# Supplementary Note: Nanobody Changes at the I45–K54 Surface of a Sulfuracidifex DNA-Binding Protein

## The target and its site

The target is a DNA-binding protein from Sulfuracidifex, and the sequence shown may be one domain of it. The binder is a nanobody, which meets its target through three loops, CDR1, CDR2 and CDR3. Both chains are numbered sequentially as shown, not by an antibody scheme.

Target sequence: MDKIILDTAGFLAGIENAFPRVYTTAEVISEVKDSSSLMNLNMAISSGKVIVFKPKESSVKEALSYASKVKDYSLSKTDISILALALELKPCVVFTDDFSLQNVLKIAEIDYRSVKVNRKINEIREFYYKCESCGKTYSKYIEKCNICGSRVIKTRRNNH

Starting nanobody sequence: QVQLVESGGGSVQAGGSLRLSCAASGSTISDYSTGWFRQAPGKEREGVAALGILGIGTYYANSVKGRFTVSLDNAKNTVYLQMNSLKPEDTALYYCAAVGVLGANMLSVSLYDYWGQGTQVTVSA

Predicted complex (target, then binder):
């Protein structure tokens, strides 16, 4: 499983709750000012769910090299630290909504995901529910078929 | 590269107190987790206490819990180990160590990358 790296927005959105372990930088931790978010973050660090890194200076230099390629001077020190950590922890996925960071991650061939999209659980329907006896289909799970009372099972769509 | 220099060791009678200092140079020490380790003659080095990155979290071996306290002085770029109610069993060479990670197992010797030279603590009965 790829390592999950969160920026500040990811922690404010609670993305760490979807994973058994996430990684971040000391710079991200320094940005969390809200008392309840900081309390939750400290608890997650104590339990080992959140691992905090200080990126190596060599990784920071490599990250700055990628940033110069995009000619985007809006990348913050925190963004650079996230990119540096991602370079150290490959294979990984970075959660961020910062377009400048996403662009540099793409150039560095590092996977990323949007925080906004992943906060909203959006089910893509690749399956349906089917009564195992009479074949009646349903878009949502039900315990018993409305026709015959038999078990309804999850079935994968065949057109893929 | 962070460099670490311990000081404050010495001899004390049982029940006394000492404060060890770990002065850092070459980097800001609060960017690292800092651990205190000790090694008595003929024994393996063992974790005593640790302080996480930015001072987040404190960790103590059961044998020192309630007696030892770690702290950070950012202005002096220095981490301290306050040792109270000292026992002869606390006699050892004490090391400061640092690593750029905060997570589980903060008292593990193998986690740490940077080490000081050590300072001797001797507790007489």
């Amino acid at each position: 499983m790829d390592k999950i790296i969160l920026d500040t927005a990811g922690f404010l959105a609670g993305i760490e709750n979807a994973f058994p372990r996430v990684y971040t930088t000391a710079e991200v931790i320094s940005e969390v000012k809200d008392s309840s978010s900081l309390m939750n973050l400290n608890m997650a660090i104590s339990s080992g769910k959140v691992i905090v890194f200080k990126p190596k200076e060599s990784s920071v230099k490599e990250a700055l090299s990628y940033a110069s390629k995009v000619k985007d001077y809006s990348l913050s020190k925190t963004d650079i630290s996230i990119l540096a950590l991602a370079l150290e922890l490959k294979p990984c996925v970075v959660f961020t909504d910062d377009f400048s960071l996403q662009n540099v991650l793409k150039i560095a061939e590092i996977d990323y995901r949007s925080v906004k999209v992943n906060r909203k659980i959006n089910e893509i329907r690749e399956f349906y529910y089917k009564c195992e006896s009479c074949g009646k289909t349903y878009s949502k799970y039900i315990e018993k078929c409305n026709i015959c009372g038999s078990r309804v099972i999850k079935t994968r769509r065949n057109n893929h | 590269q962070v460099q670490l220099v311990e000081s404050g060791g010495g001899s004390v009678q049982a029940g006394g107190s000492l404060r060890l200092s770990c002065a850092a140079s070459g980097s800001t020490i609060s960017d690292y987790s800092t651990g205190w380790f000790r090694q008595a003659p003929g024994k393996e080095r063992e974790g005593v206490a640790a302080l996480g990155i930015l001072g987040i979290g404190t960790y103590y071996a059961n044998s020192v819990k309630g007696r030892f306290t770690v702290s950070l002085d950012n202005a002096k770029n220095t981490v301290y180990l306050q040792m109270n109610s000292l026992k002869p069993e606390d006699t050892a060479l004490y090391y400061c160590a640092a690593v750029g990670v905060l997570g589980a197992n903060m008292l593990s010797v193998s986690l740490y990358d940077y080490w000081g030279q050590g300072t001797q603590v001797t507790v007489s009965a």

All structures and binding verdicts in this note are computed; none is measured.

The target site combines helix residues (A26, I29, S30, N42, I45, S46, S47), strand residues (V50, I51, V52, F53) and loop residues (G48, K54, K56). It is largely apolar, with a positive charge at K54. In the starting model, binder D31 in CDR1 forms a salt bridge with K54. In CDR2, I53 sits against V52 and L54 against I29. In CDR3, G100 shares a backbone hydrogen bond with K54, V101 rests on F53, and L102 covers I45 and V52 while pairing with V52 through the backbone.

Each round alters the baseline, the best design so far, and replaces it only if the prediction improves.

## CDR1 and CDR3 around F53 and K54

Round 1 makes the changes D31T, G100F and V101R. Together they are predicted to be severely damaging, and the baseline stays. The starting contacts to K54 and F53 can no longer be placed reliably. One plausible reason is that threonine lacks the negative charge that D31 offers K54, but the three changes cannot be separated.

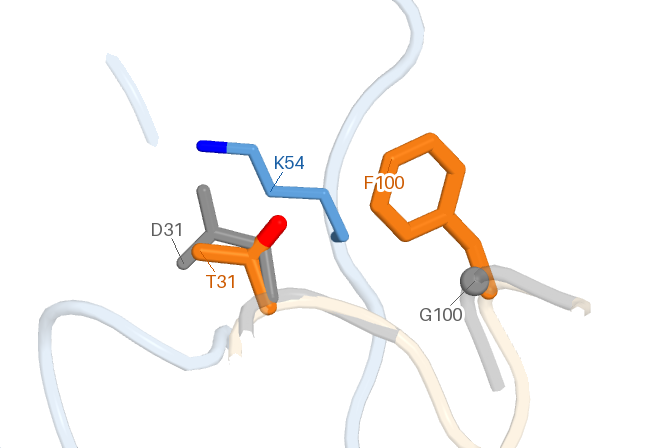
Binder changes D31T and G100F near target K54, with old side chains gray, new ones orange and the target residue blue, the variant laid onto the earlier pose. Only one of the repeated predictions is pictured each time, with dashes for its possible hydrogen bonds; the description keeps to bonds found in a majority of the models.

Round 2 tests I56W in CDR2 with V101A and L102F in CDR3. Predicted affinity falls sharply, so none is kept. I56 had only light contact with target I29, N42 and I45, whereas V101 and L102 covered F53, I45 and V52. No dependable arrangement replaces these contacts. Alanine's smaller apolar surface beside F53 may contribute, as may the bulk of the two aromatic side chains.

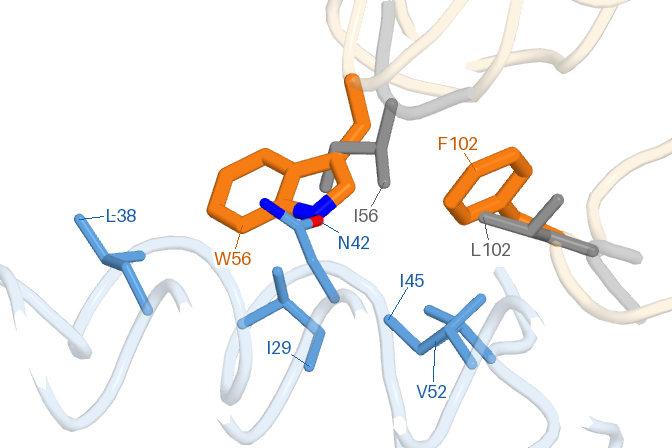
Binder changes I56W and L102F near target I29, L38, N42, I45 and V52.

Round 3 combines D31E with I53R. The pair is expected to reduce affinity greatly, and the baseline is unchanged. Glutamate keeps the negative charge of D31 but is longer, while arginine puts a positive charge where I53 met apolar V52. That second mismatch is a possible cause, though the new interface is too uncertain to read.

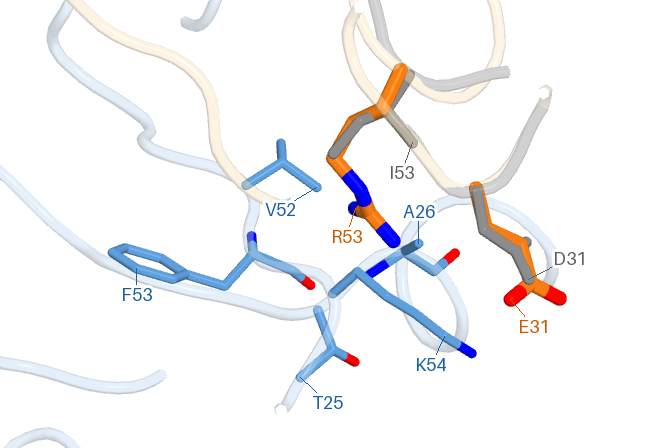
Binder changes D31E and I53R near target T25, A26, V52, F53 and K54, the variant laid onto the earlier pose.

## CDR2 and CDR3 over I29, I45 and V52

Round 4 brings in L54W and L102N. They are predicted to be damaging, by a plain rather than a large margin, and are dropped. L54 had rested on target I29, and L102 on I45 and V52. Polar asparagine probably suits that apolar pair less well than leucine, but the variant's contacts are not resolved with confidence.

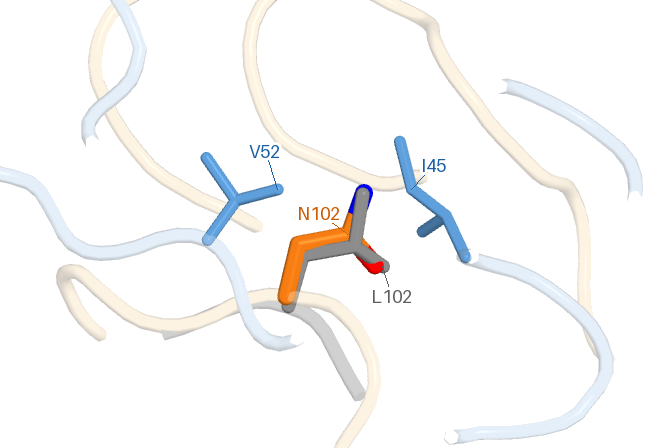
Binder change L102N near target I45 and V52.

Round 5 introduces G100N and A104G, both in CDR3. This pair is predicted to be strongly advantageous and becomes the new baseline. N100 keeps the backbone hydrogen bond with target K54, and its side chain adds another to the K54 backbone. G104 gains a backbone hydrogen bond with I45, where A104 had no steady contact. L102 loses its packing against V52, a cost the new polar contacts may outweigh. Credit is shared, since neither change is tested alone.

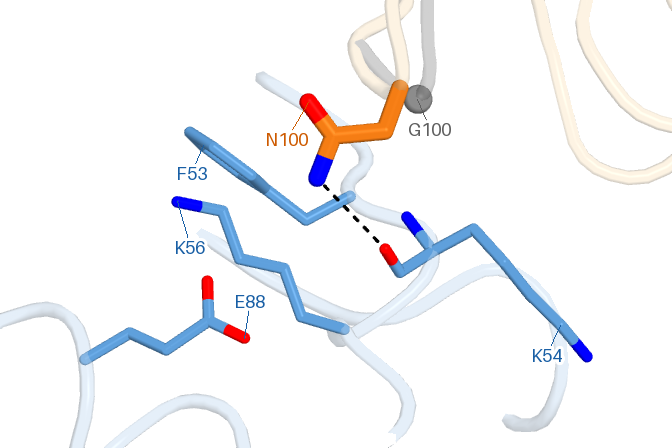
Binder change G100N near target F53, K54, K56 and E88.

## CDR2 by A26, and CDR3 between I45 and F53

Round 6 places I53E beside L54I in CDR2. Predicted affinity drops by a large margin, and both are discarded. In this baseline I53 only grazes A26, V52, F53 and K54, and L54 only grazes A26 and S30. A charged glutamate among apolar neighbors is a likely liability, but L54I cannot be judged separately and no reliable pose emerges.

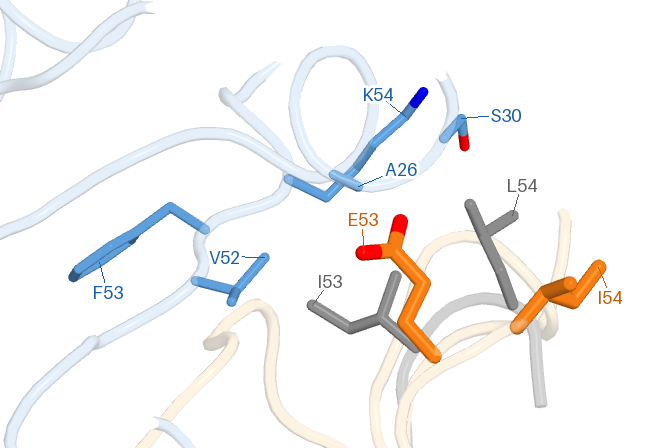
Binder changes I53E and L54I near target A26, S30, V52, F53 and K54, the variant laid onto the earlier pose.

Round 7 alters CDR3 three times, with N100G, L102D and G104P. The set is predicted to be damaging, and the baseline holds. G100 loses the side-chain hydrogen bond to K54, D102 loses the packing on I45 but keeps its backbone pairing with V52, and P104 trades its backbone bond with I45 for contact with I51. Binder I56 also gains contact with N42. Aspartate's charge is a poor match for apolar I45, which may explain part of the fall.

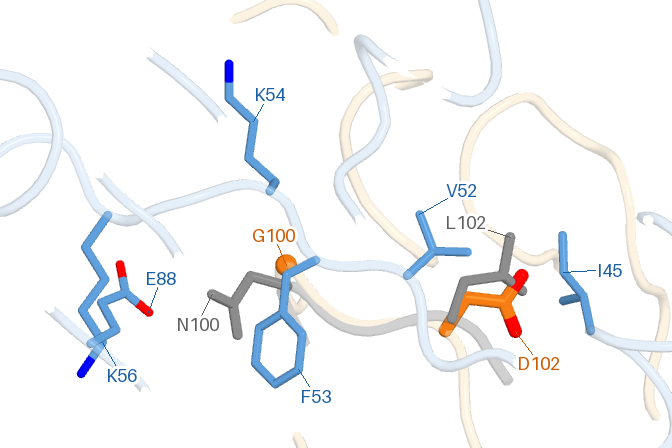
Binder changes N100G and L102D near target I45, V52, F53, K54, K56 and E88.

Round 8 makes a single change, L102V. It is predicted to be advantageous and is carried forward. V102 stays on target I45, regains packing on V52 and keeps the backbone hydrogen bond there, while I56 now also reaches I45. Valine's smaller apolar side chain appears to fit this patch better than leucine, and here the gain belongs to one change.

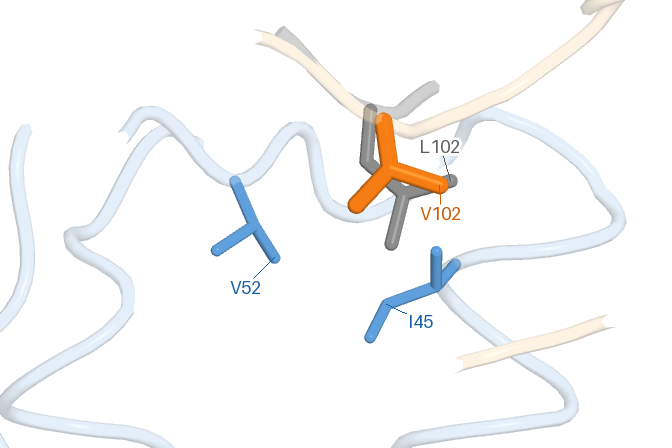
Binder change L102V near target I45 and V52, the old binder laid onto the new pose.

Round 9 is also a single change, V101D. Predicted affinity is far lower, so V101 remains. V101 had packed against target F53; with D101, the model no longer settles on a credible interface. A negative charge in place of an apolar side chain beside an aromatic ring is the probable problem.

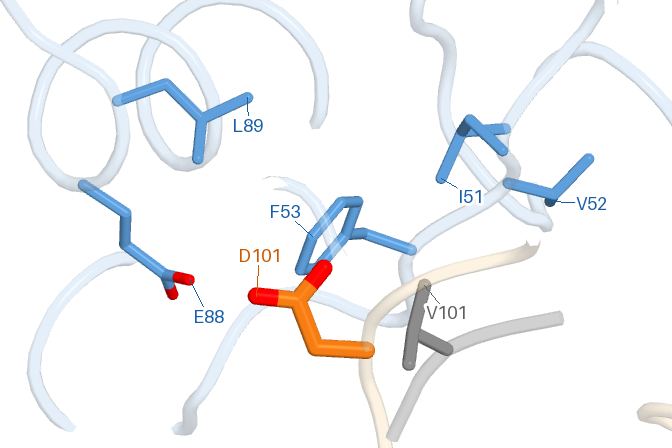
Binder change V101D near target I51, V52, F53, E88 and L89, the variant laid onto the earlier pose.

## CDR2 against N42, I45 and S46

Round 10 joins G57V and Y59F in CDR2 with V109P in CDR3. The combination is expected to enhance affinity and sets the new baseline. V57 packs on target N42 and I45, where G57 had no steady contact, and F59 rests on S46, where Y59 only brushed I45. Elsewhere, the D31 salt bridge with K54 appears again and the I56 backbone bonds to N42, though I56 gives up I45. The added apolar surface of V57 may help; P109 has no steady target contact, so its role is unclear.

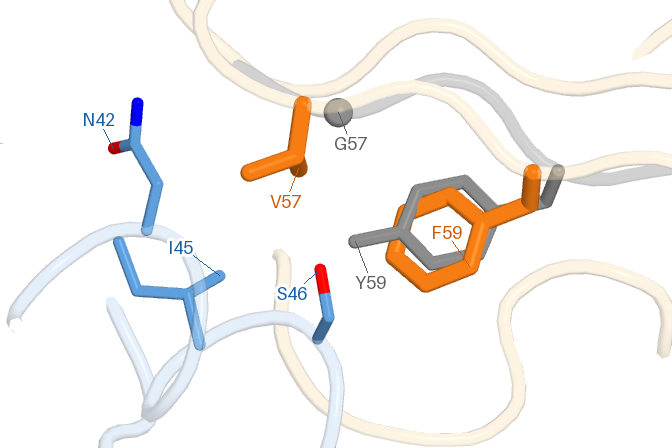
Binder changes G57V and Y59F near target N42, I45 and S46.

Round 11 pairs N100G with V102T. It is predicted to be damaging, and both are rejected. G100 again lacks the side-chain bond to K54, and T102 keeps only its backbone bond with V52, losing the packing on I45 and V52. The backbone bonds from I56 to N42 and between G104 and I45 also vanish, despite new contacts from I53 to V52 and L54 to S30. Threonine's polarity may weaken its hold on the apolar patch.

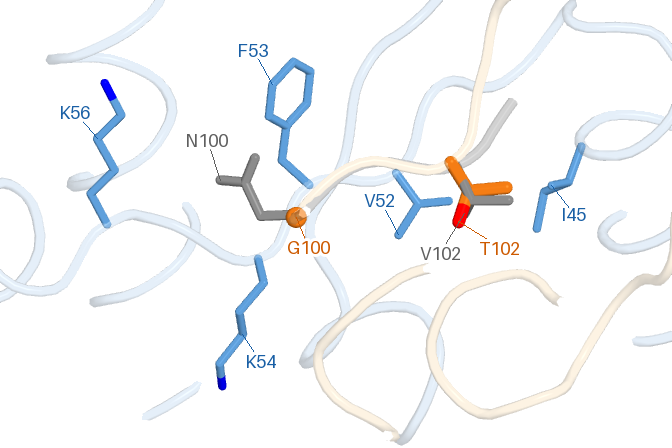
Binder changes N100G and V102T near target I45, V52, F53, K54 and K56.

Round 12 reverses three positions with F59Y, N100G and V102L. Predicted affinity falls steeply, leaving the baseline in place. L102 keeps the contacts V102 had, but Y59 exchanges S46 for a light touch on I45, and G100 drops the side-chain bond to K54. I56 loses its backbone bond to N42, V57 leaves N42 and L54 leaves A26, while I53 gains V52. Losing the polar N100 side chain may matter, yet the contacts do not fully explain so large a fall.

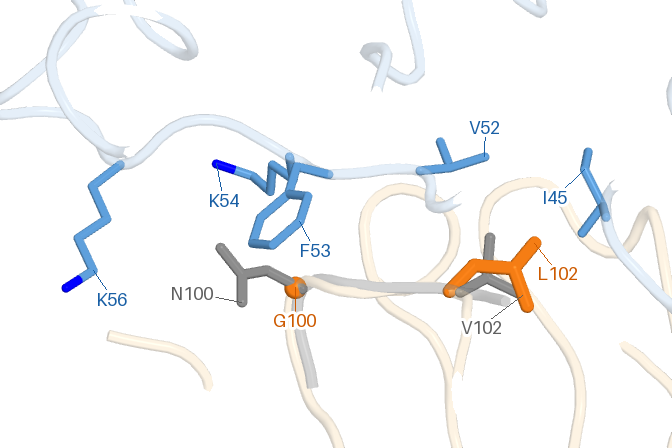
Binder changes N100G and V102L near target I45, V52, F53, K54 and K56.

Round 13 substitutes I56Y and F59H. The outcome is predicted to be damaging, and neither is adopted. Y56 keeps I29 and adds packing on L38 and N42, but the backbone bond to N42 disappears, and H59 touches S46 only lightly. The larger side chain's extra packing may not repay that lost bond, though the two changes remain entangled.

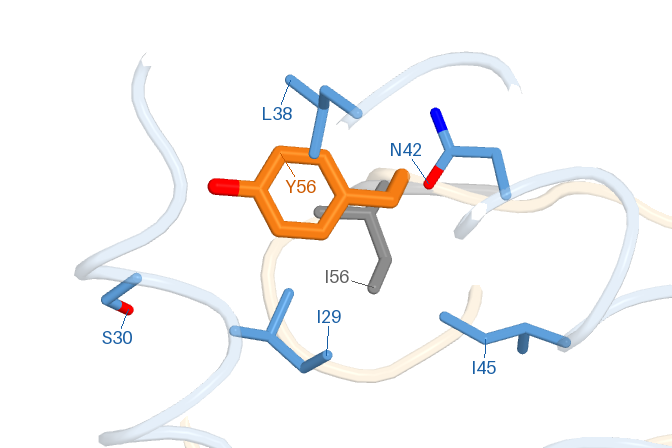
Binder change I56Y near target I29, S30, L38, N42 and I45.

## CDR2 and CDR3 flanking F53 and K54

Round 14 applies I53L, N100D and V101T. Together they are expected to reduce affinity greatly, and the baseline stands. I53 and V101 had both packed on target F53, and N100 had bonded to the K54 backbone. None of this can be located confidently in the variant. Threonine is more polar than valine, a possible weakness beside F53, but the round does not isolate it.

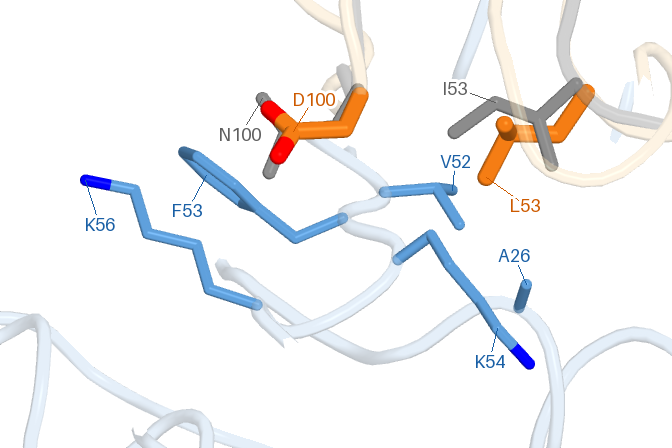
Binder changes I53L and N100D near target A26, V52, F53, K54 and K56, the variant laid onto the earlier pose.

Round 15 sets L54F and F59G in CDR2 alongside G103S in CDR3. Predicted affinity is much lower, so the set is not retained. F54 still packs on A26, but G59 has no side chain to rest on S46, which may contribute. S103 keeps only a light touch on I45, I56 loses its backbone bond to N42, and V57 loses N42 and I45. A new contact from I53 to K54 does not offset this in the prediction.

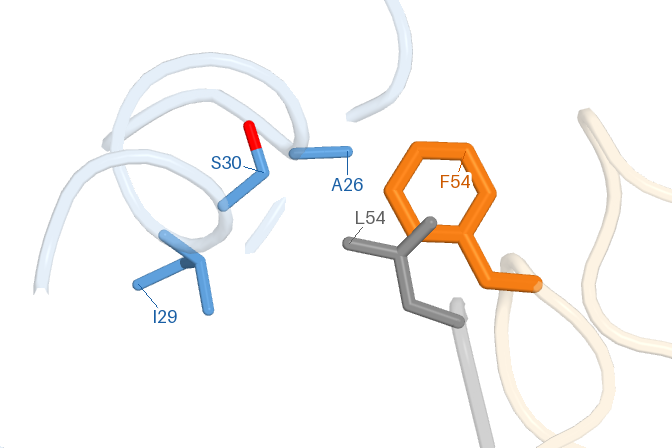
Binder change L54F near target A26, I29 and S30.

Round 16 tries I56S and N100W. The pair is predicted to be heavily damaging, and the baseline is kept. I56 had packed on I29, and N100 had bonded to the K54 backbone through its side chain; neither contact survives in a dependable form. Serine offers little apolar surface to I29, a plausible part of the loss.

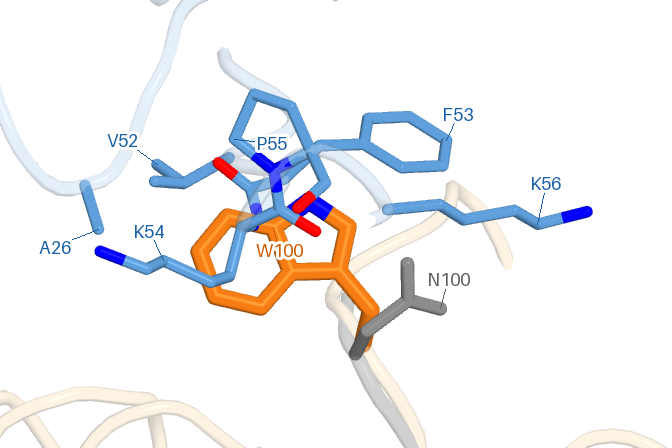
Binder changes I56S and N100W are tested together; N100W is shown near target A26, V52, F53, K54, P55 and K56, the variant laid onto the earlier pose.

## The final design

The best design is the one set in round 10. It carries G57V, Y59F, G100N, L102V, A104G and V109P, and its predicted affinity is far higher than the start's.

Final nanobody sequence: QVQLVESGGGSVQAGGSLRLSCAASGSTISDYSTGWFRQAPGKEREGVAALGILGIVTFYANSVKGRFTVSLDNAKNTVYLQMNSLKPEDTALYYCAAVNVVGGNMLSPSLYDYWGQGTQVTVSA

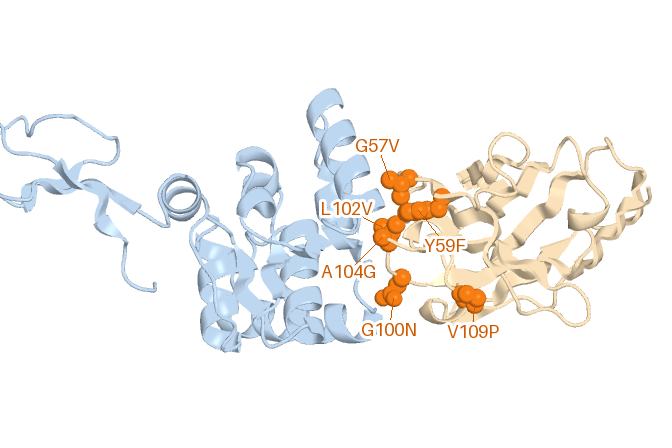
The whole final complex, target pale blue and binder pale orange, with side chains that differ from the start as orange spheres.

## What this site wants from a binder

The predictions favor a compact apolar CDR3 centered on V101 and V102. Every replacement of V101 (arginine, alanine, aspartate, threonine) accompanies a large predicted loss beside F53, and aspartate does so alone. At 102, valine over I45 and V52 is the clearest gain; aromatic or polar residues there appear only in losing combinations.

Next to them, N100 suits the K54 backbone and G104 the I45 backbone, although their gain is shared. Glycine, phenylalanine, aspartate and tryptophan at 100 all occur in losing sets, as does proline at 104.

In CDR2, the models favor isoleucine at 53 and 56, leucine at 54, valine at 57 and phenylalanine at 59, facing A26, I29, N42, I45, S46 and F53. Support is weaker here, because every change at these positions came with others. D31 is best kept for K54: both threonine and glutamate sit in losing pairs. P109 has no visible role at the interface.

Above all, the predictions advise against charge beside F53, and against giving up apolar cover on I45 and V52.